# Designing a minibinder against Acidithiobacillus CyaY

The target is the CyaY protein from Acidithiobacillus.

Target sequence: MNPQSFAVTVESTLDDLQNRIEADAPEVECDLVDSVLTLLLPDDGQIIINRQEAAQQIWLACSDGPARFSWQGDAWQDSRTGESLKQAVGRLLSLHLGHPVSLG

Starting binder sequence: SLNREDIVQAMLEQAKLFDREEILYAIGKVSVIKKKGRRPKYTLLVQFYDKNDIAVGQSLAELPAPVEEGIKEVRYRIN

Structure prediction before any mutation:
């Protein structure tokens, strides 16, 4: 993916993710600044999702462990687990909030 | 209160999540989450870099105790 297309795809992804979280898990505090999406959970857990240009990836950091996602043409996927970014975030939110969260 | 050496130890523990041979140094950033009616929670965001200053890993850890005042960022050479 060229650098300009990567930047646009990341921004679209993070903006879409923020919108879905605000709709489906409104108890989560979302902050999106400079391509860093920070989620603050009601249990004071944090999930940080940001771009890593050198790797051409989106990285996720939380106390449950790190994850990395590469663009596969139609989704950001973690090659280690097979999860998409939305699947991983939905799973983590479901775990920490104690109710199902589907981000679509 | 956790001092600089405690933060370095936390960073070294986090480094085990990644390929230690790729890492030259790390930068740990301390954050405090304060919510009304709850004890402050301290977290450490660690970014690991190779010899070309390219990020090769990132992790988040919850700290077991408050951090000494004035310690916001710790840089440490691992290899």
């Amino acid at each position: 993916m060229n650098p300009q297309s990567f930047a646009v795809t990341v921004e679209s992804t993070l903006d879409d993710l923020q919108n879905r979280i605000e709709a489906d898990a409104p108890e989560v505090e979302c902050d999106l600044v400079d391509s860093v999406l920070t989620l603050l959970l009601p249990d004071d857990g944090q999930i940080i999702i940001n771009r890593q240009e050198a790797a051409q990836q989106i990285w996720l950091a939380c106390s449950d462990g790190p994850a990395r996602f590469s663009w596969q043409g139609d989704a950001w996927q973690d090659s280690r687990t097979g999860e998409s970014l939305k699947q991983a975030v939905g799973r983590l939110l479901s775990l920490h909030l104690g109710h199902p969260v589907s981000l679509g | 209160s956790l001092n600089r050496e405690d933060i370095v130890q936390a960073m070294l523990e986090q480094a085990k999540l990644f390929d230690r041979e790729e890492i030259l140094y790390a930068i740990g950033k301390v954050s405090v989450i304060k919510k009304k009616g709850r004890r402050p929670k301290y977290t450490l965001l660690v970014q690991f870099y190779d010899k070309n200053d390219i990020a090769v890993g990132q992790s988040l850890a919850e700290l077991p105790a408050p951090v000494e005042e004035g310690i916001k960022e710790v840089r440490y050479r691992i290899n």

Every structure and binding outcome here is a computed prediction, with no experimental measurement behind it.

## K41H/T43W

Problem: What happens when Lys41 and Thr43, on the binder's second strand, become histidine and tryptophan?

Solution: The variant outperforms the start in silico. Lys41 hydrogen bonds to the backbone of target Asp43, whereas His41 bonds to target Asp44. Trp43 gives up threonine's hydrogen bond to target Gln46 and lays its broad ring against that residue and neighboring Gly45. The added packing may help, though the two mutations cannot be separated. This variant becomes the incumbent, the best design so far and the base for further mutations.

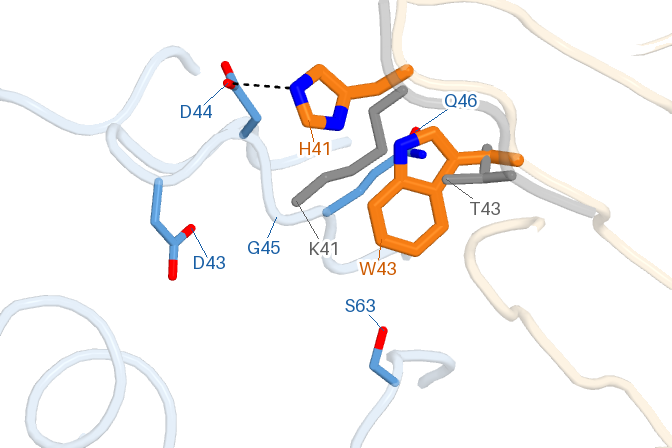
K41H/T43W beside target Asp43, Asp44, Gly45 and Gln46, with old side chains gray, new ones orange and target residues blue. These views use one predicted model apiece and draw its polar contacts as dashes; some don't hold up in repeat predictions, and the text doesn't count them.

## A55S

Problem: How does serine fare in place of Ala55, in a binder loop?

Solution: It is predicted to be severely damaging, and the incumbent stays. Alanine's methyl group rests against target Trp59, but with serine the binder cannot be placed reliably. A hydroxyl may be costly to strip of water beside that aromatic ring.

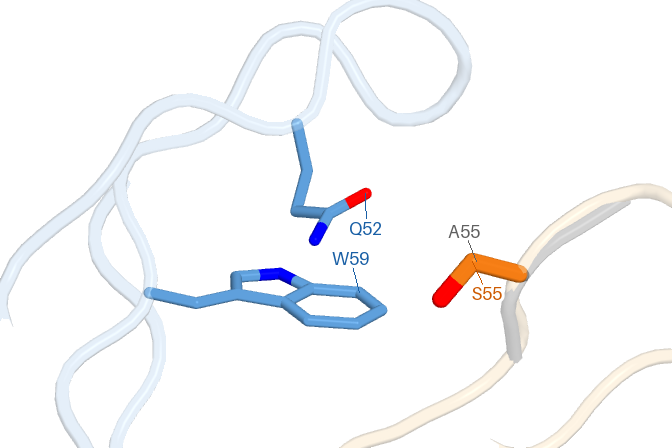
A55S overlaid on the earlier design's pose, near target Gln52 and Trp59.

## W43H/Q47Y

Problem: What do histidine at 43 and tyrosine at 47 do for the binder's second strand?

Solution: The pair comes out behind in the prediction and is dropped. Where Trp43 covers target Gly45 and Gln46, the smaller histidine only grazes target Asp44 and Gln46. Binder position 47 stays marginal, exchanging a faint contact with target Gln52 for one with Asn50. Lost ring surface is a plausible cause, but neither mutation is tested alone.

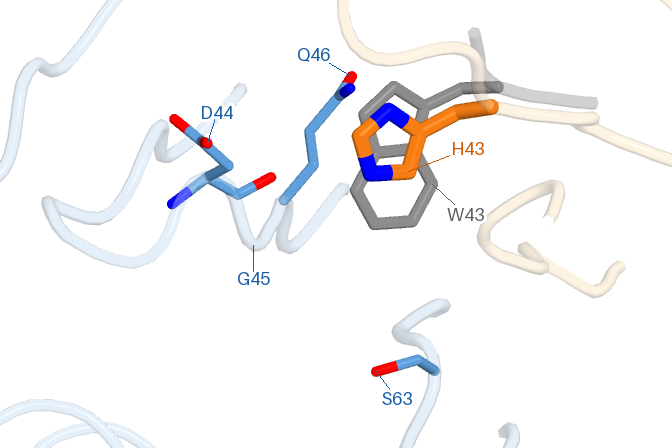
W43H with target Asp44, Gly45, Gln46 and Ser63.

## G57Q

Problem: What follows when Gly57, on the binder's third strand, becomes glutamine?

Solution: Predicted affinity falls sharply, so glycine stays. Gly57 lies just within reach of target Trp59 and Arg68, and the glutamine variant has no dependable bound arrangement. There may be too little room here for a long side chain.

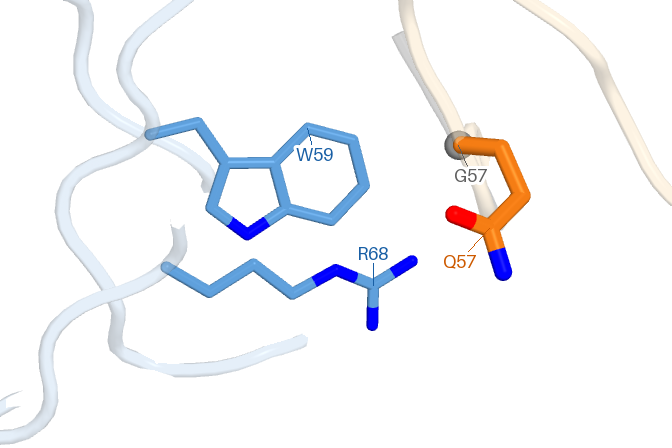
G57Q near target Trp59 and Arg68.

## V56F/E62D

Problem: How does the binder's third strand respond to phenylalanine at 56 and aspartate at 62?

Solution: The variant underperforms badly in silico and is discarded. Binder residue 56 keeps its backbone hydrogen bond to target Arg68, and residue 62 has no lasting target contact before or after. The contacts do not explain the loss, although both new residues generally favor strands less than those they replace.

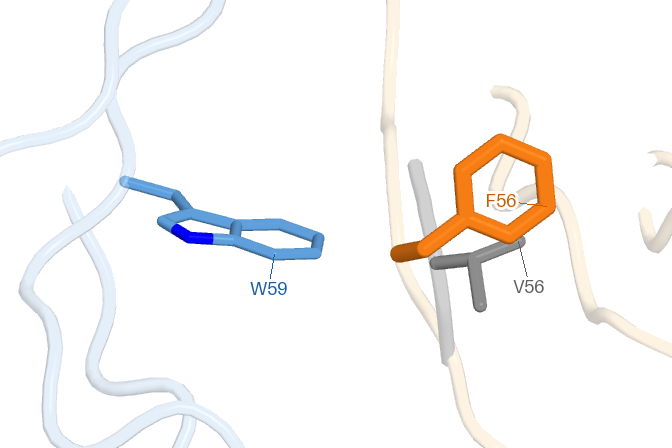
V56F alongside target Trp59.

## A15L/L17H

Problem: What is the effect of leucine at 15 and histidine at 17 in the binder's first helix?

Solution: The pair is predicted to be tolerated, with no clear gain, so the incumbent stands. Binder position 15 makes no steady contact either way, and His17 sits against target Pro66 as leucine does. Binder Leu45 loses its contact with target Ile48, without an evident net cost.

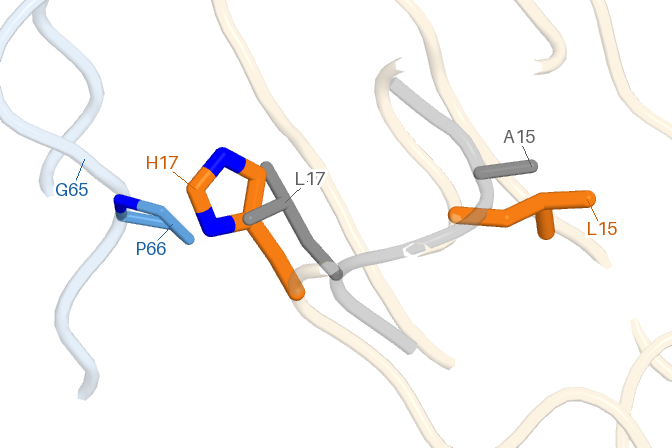
A15L/L17H with target Gly65 and Pro66.

## Q58L

Problem: Does it matter if Gln58, on the binder's third strand, becomes leucine?

Solution: Predicted affinity is essentially unchanged, and the mutation is not adopted here. Glutamine hydrogen bonds to target Asn50 and touches Trp59. Leucine forfeits the bond but packs against both target Trp59 and Ala61, while binder Gln47 gains a hydrogen bond to target Gln52. The gains and losses appear to cancel.

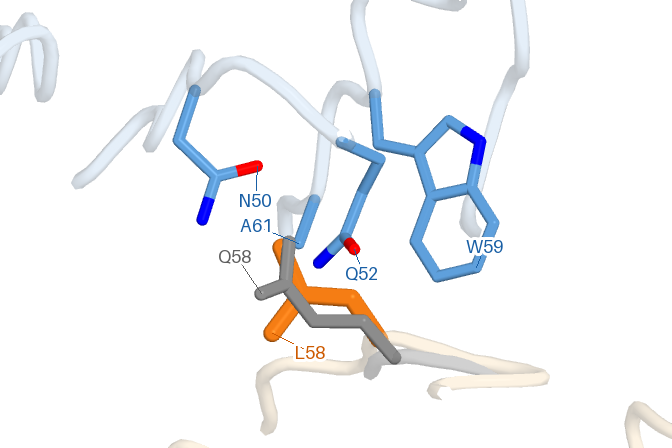
Q58L among target Asn50, Gln52, Trp59 and Ala61.

## Q47S/A55F

Problem: What comes of serine at binder strand position 47 together with phenylalanine at loop position 55?

Solution: The variant finishes far behind in the prediction and is rejected. In the incumbent, Gln47 brushes target Gln52 and Ala55 nestles against target Trp59; the variant yields no trustworthy pose. Given the A55S result, position 55 may need to be both small and nonpolar, though Q47S could share the blame.

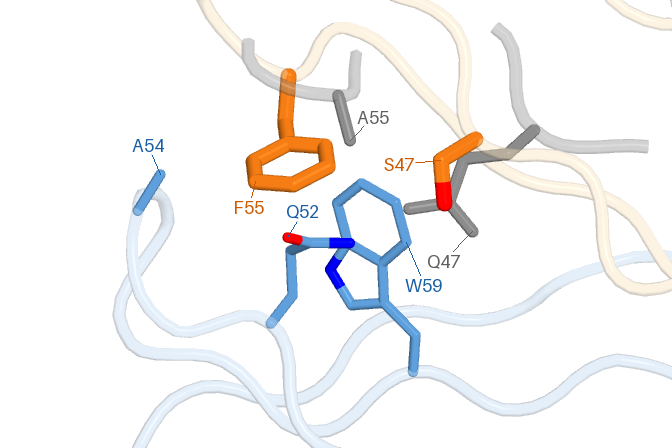
Q47S/A55F near target Gln52, Ala54 and Trp59.

## L17V

Problem: How does valine compare with Leu17 in the binder's first helix?

Solution: Valine underperforms in silico, leaving the incumbent in place. Both residues contact target Pro66, so the contacts alone offer no explanation. Valine is shorter and branches next to the backbone, which may give a poorer fit or a less stable helix.

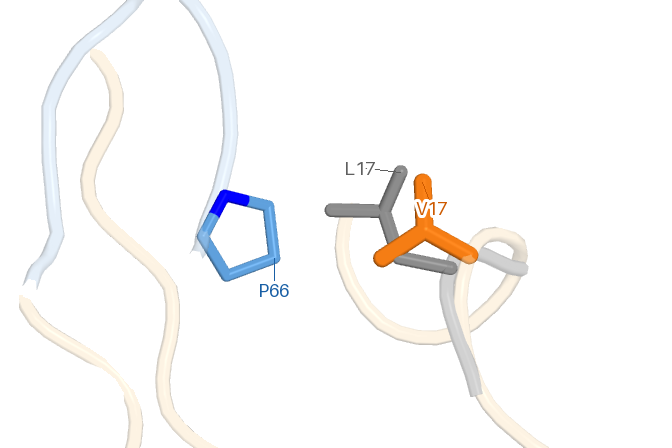
L17V beside target Pro66.

## F18I/I54V

Problem: What if two binder loop residues, Phe18 and Ile54, become isoleucine and valine?

Solution: The modelled interface deteriorates greatly, and neither mutation is kept. Ile18 loses phenylalanine's packing against target Pro66, and binder Leu17 lets go of that proline too. Val54 loses a slight touch on target Ala54. Binder Arg20 also ends up near target Arg68, bringing like charges together. Uncovering the proline looks costly, but the mutations are not separated.

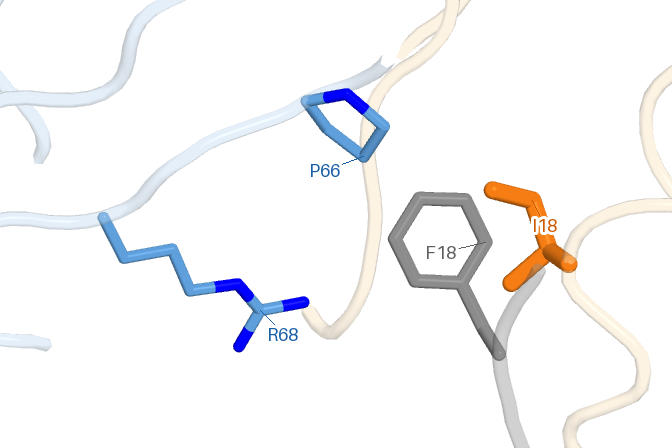
F18I with target Pro66 and Arg68.

## L60P

Problem: What does proline do in place of Leu60 on the binder's third strand?

Solution: Predicted affinity drops steeply, so leucine remains. Leu60 reaches target Gln46, Ile48, Ala61 and Cys62, whereas the proline variant cannot be positioned with confidence. Proline lacks both leucine's reach and a backbone NH, so it probably undermines the packing and the strand together.

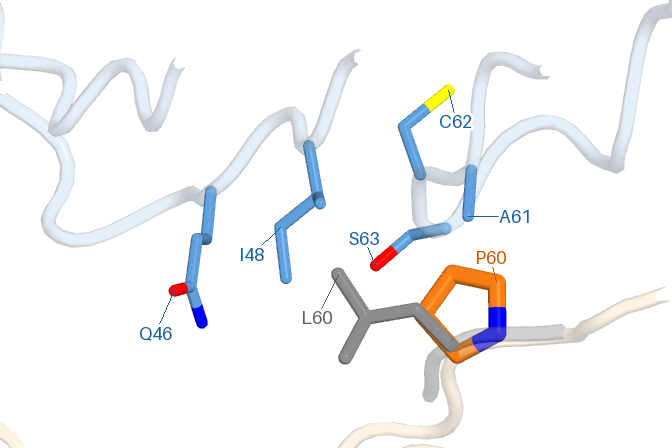
L60P laid onto the earlier design's pose, among target Gln46, Ile48, Ala61 and Cys62.

## L17Y

Problem: How does tyrosine compare with Leu17 in the binder's first helix?

Solution: Tyrosine is predicted to be advantageous and joins the incumbent. It keeps the contact with target Pro66 and extends to Gly65, although binder Leu45 slips off target Ile48. Aromatic rings pack well against proline and the exposed backbone at glycine. Greater reach may explain why tyrosine gains where the histidine variant only breaks even and valine loses.

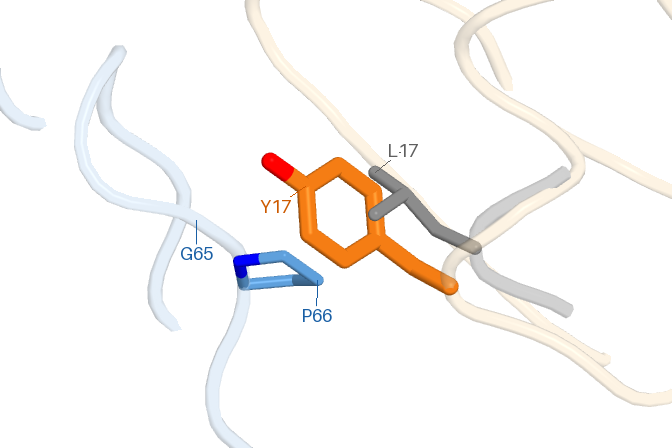
L17Y beside target Gly65 and Pro66.

## W43Y/S59V

Problem: What results from tyrosine at 43 and valine at 59, on the binder's second and third strands?

Solution: The variant falls far behind in the prediction and is set aside. Tyr43 hydrogen bonds to the backbone of target Asp44 and still meets Gln46, but lacks tryptophan's packing against Gly45. Ser59 skims target Ala61, while Val59 leans on target Pro66. Leaving the glycine uncovered or crowding the proline could be responsible; new contacts do not guarantee a gain.

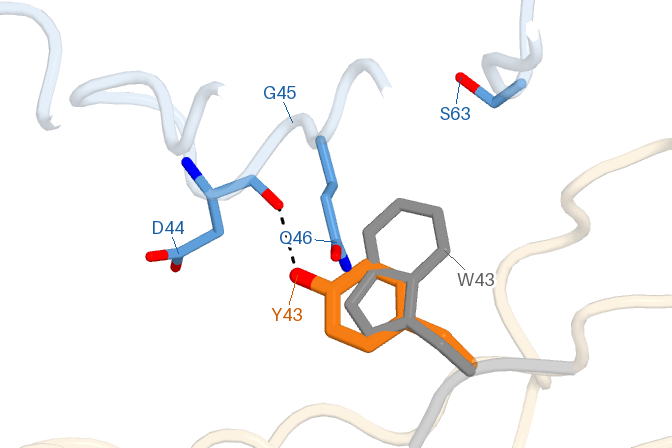
W43Y with target Asp44, Gly45, Gln46 and Ser63.

## F18S/I33Y

Problem: What happens with serine at binder loop position 18 and tyrosine at 33 on the first strand?

Solution: The combination is predicted to be highly damaging, and the incumbent holds. Beforehand, Phe18 lies against target Pro66 and Ile33 lightly touches target Leu40 and Gln46. Afterward, no reliable complex emerges. This is another large loss involving binder Phe18, though the bulky Tyr33 may contribute.

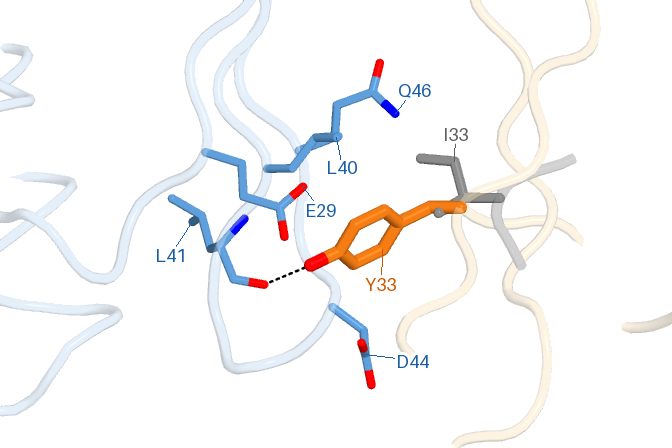
I33Y near target Leu40, Leu41, Asp44 and Gln46.

## K35R/Q58L

Problem: How does arginine at binder loop position 35 combine with leucine at strand position 58?

Solution: The modelled interface improves, and both mutations enter the incumbent. Lys35 only packs against target Leu40. Arg35 keeps that contact, forms a salt bridge with target Asp44 and hydrogen bonds to the backbone of target Leu41 and Pro42, as suits a guanidinium group with several donors. Leu58 again trades the bond to target Asn50 for packing against Ala61 as well as Trp59. Since Q58L alone is neutral in an earlier incumbent, arginine is the likelier source of the gain, though it is never tested alone.

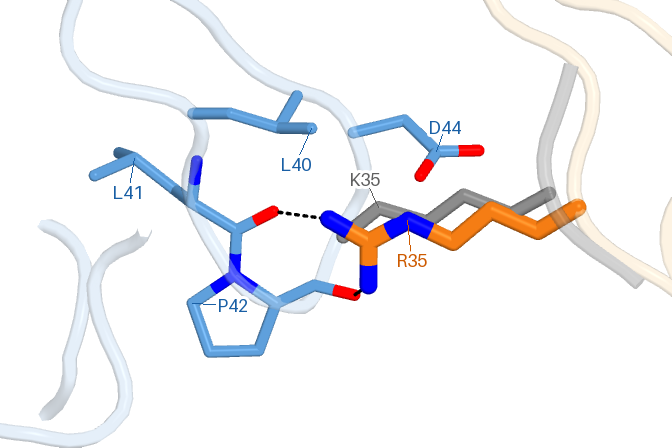
K35R with target Leu40, Leu41, Pro42 and Asp44.

## L58Y

Problem: What changes when Leu58, on the binder's third strand, becomes tyrosine?

Solution: Predicted affinity falls, and leucine is retained. Tyr58 preserves the packing against target Trp59 and Ala61 and adds hydrogen bonds to target Asn50 and the Trp59 backbone. Elsewhere, however, binder Ile33 and Trp43 lose contacts with target Asp44. The larger ring may shift the binder, making local bonds at the expense of more useful ones.

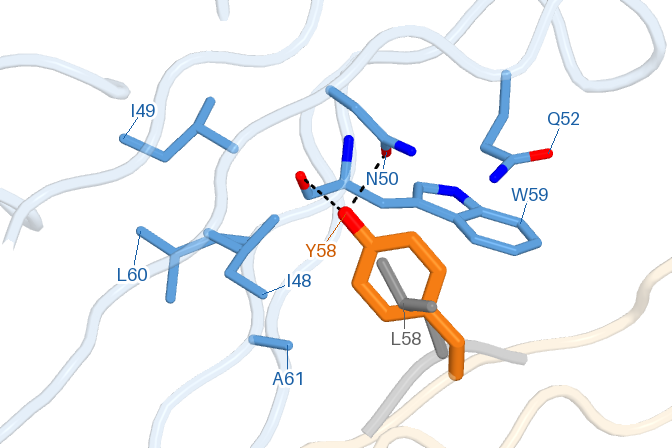
L58Y among target Ile48, Asn50, Trp59 and Ala61.

## Y17N/L58Q

Problem: How does the binder fare with asparagine at helix position 17 and glutamine back at strand position 58?

Solution: It underperforms by a wide margin in silico, and the incumbent is unchanged. Asn17 loses tyrosine's hold on target Gly65 and Pro66, and binder Phe18 and Ile33 also shed contacts. Gln58 restores the hydrogen bond to target Asn50. The earlier tie between glutamine and leucine points toward the missing ring as the cause, without proving it.

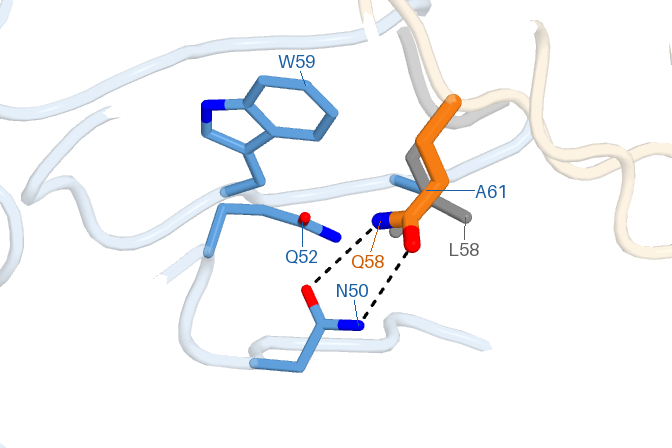
L58Q near target Asn50, Gln52, Trp59 and Ala61.

## The final design: L17Y/K35R/K41H/T43W/Q58L

The best design overall carries these five mutations. It comes out far ahead of the start in the prediction, and its interface is modelled with confidence.

Final binder sequence: SLNREDIVQAMLEQAKYFDREEILYAIGKVSVIKRKGRRPHYWLLVQFYDKNDIAVGLSLAELPAPVEEGIKEVRYRIN

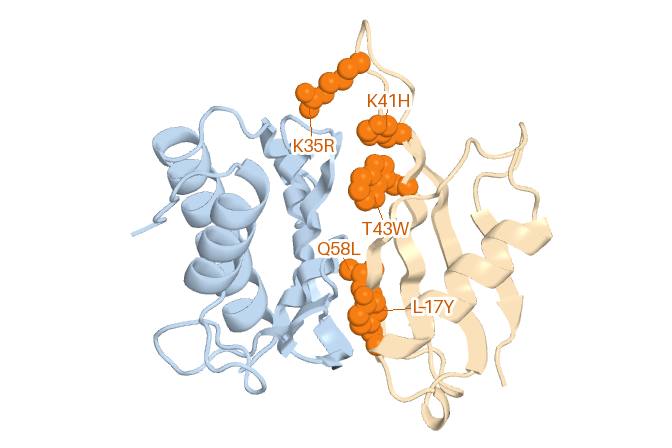
The final complex, with the target pale blue, the binder pale orange and the side chains that differ from the start as orange spheres.

## What this target wants from a binder

Around target Asp44, the predictions favor hydrogen bond donors and positive charge. Binder Arg35 and Arg38 form salt bridges with it and bond to the nearby backbone, while His41 adds a hydrogen bond. Binder Trp43 lays a large ring over target Gly45, and both variants with smaller rings there fall behind, though each carries a second mutation.

At target Gly65 and Pro66, the predictions favor aromatic cover. The clearest evidence is for binder Tyr17, with paired mutations also supporting Phe18.

Along the target's strands, they favor nonpolar side chains of fitting size: binder Ala55 against target Trp59, and binder Leu60 against target Ile48, Ala61 and their neighbors. Binder position 58 accepts leucine or glutamine, and glycine is the safer choice at 57. The changes to avoid in the binder, as modelled, are polarity and probably bulk at 55, a long side chain at 57, proline at 60, short side chains at 17, and tyrosine at 58, whose extra hydrogen bonds come with losses elsewhere in the interface.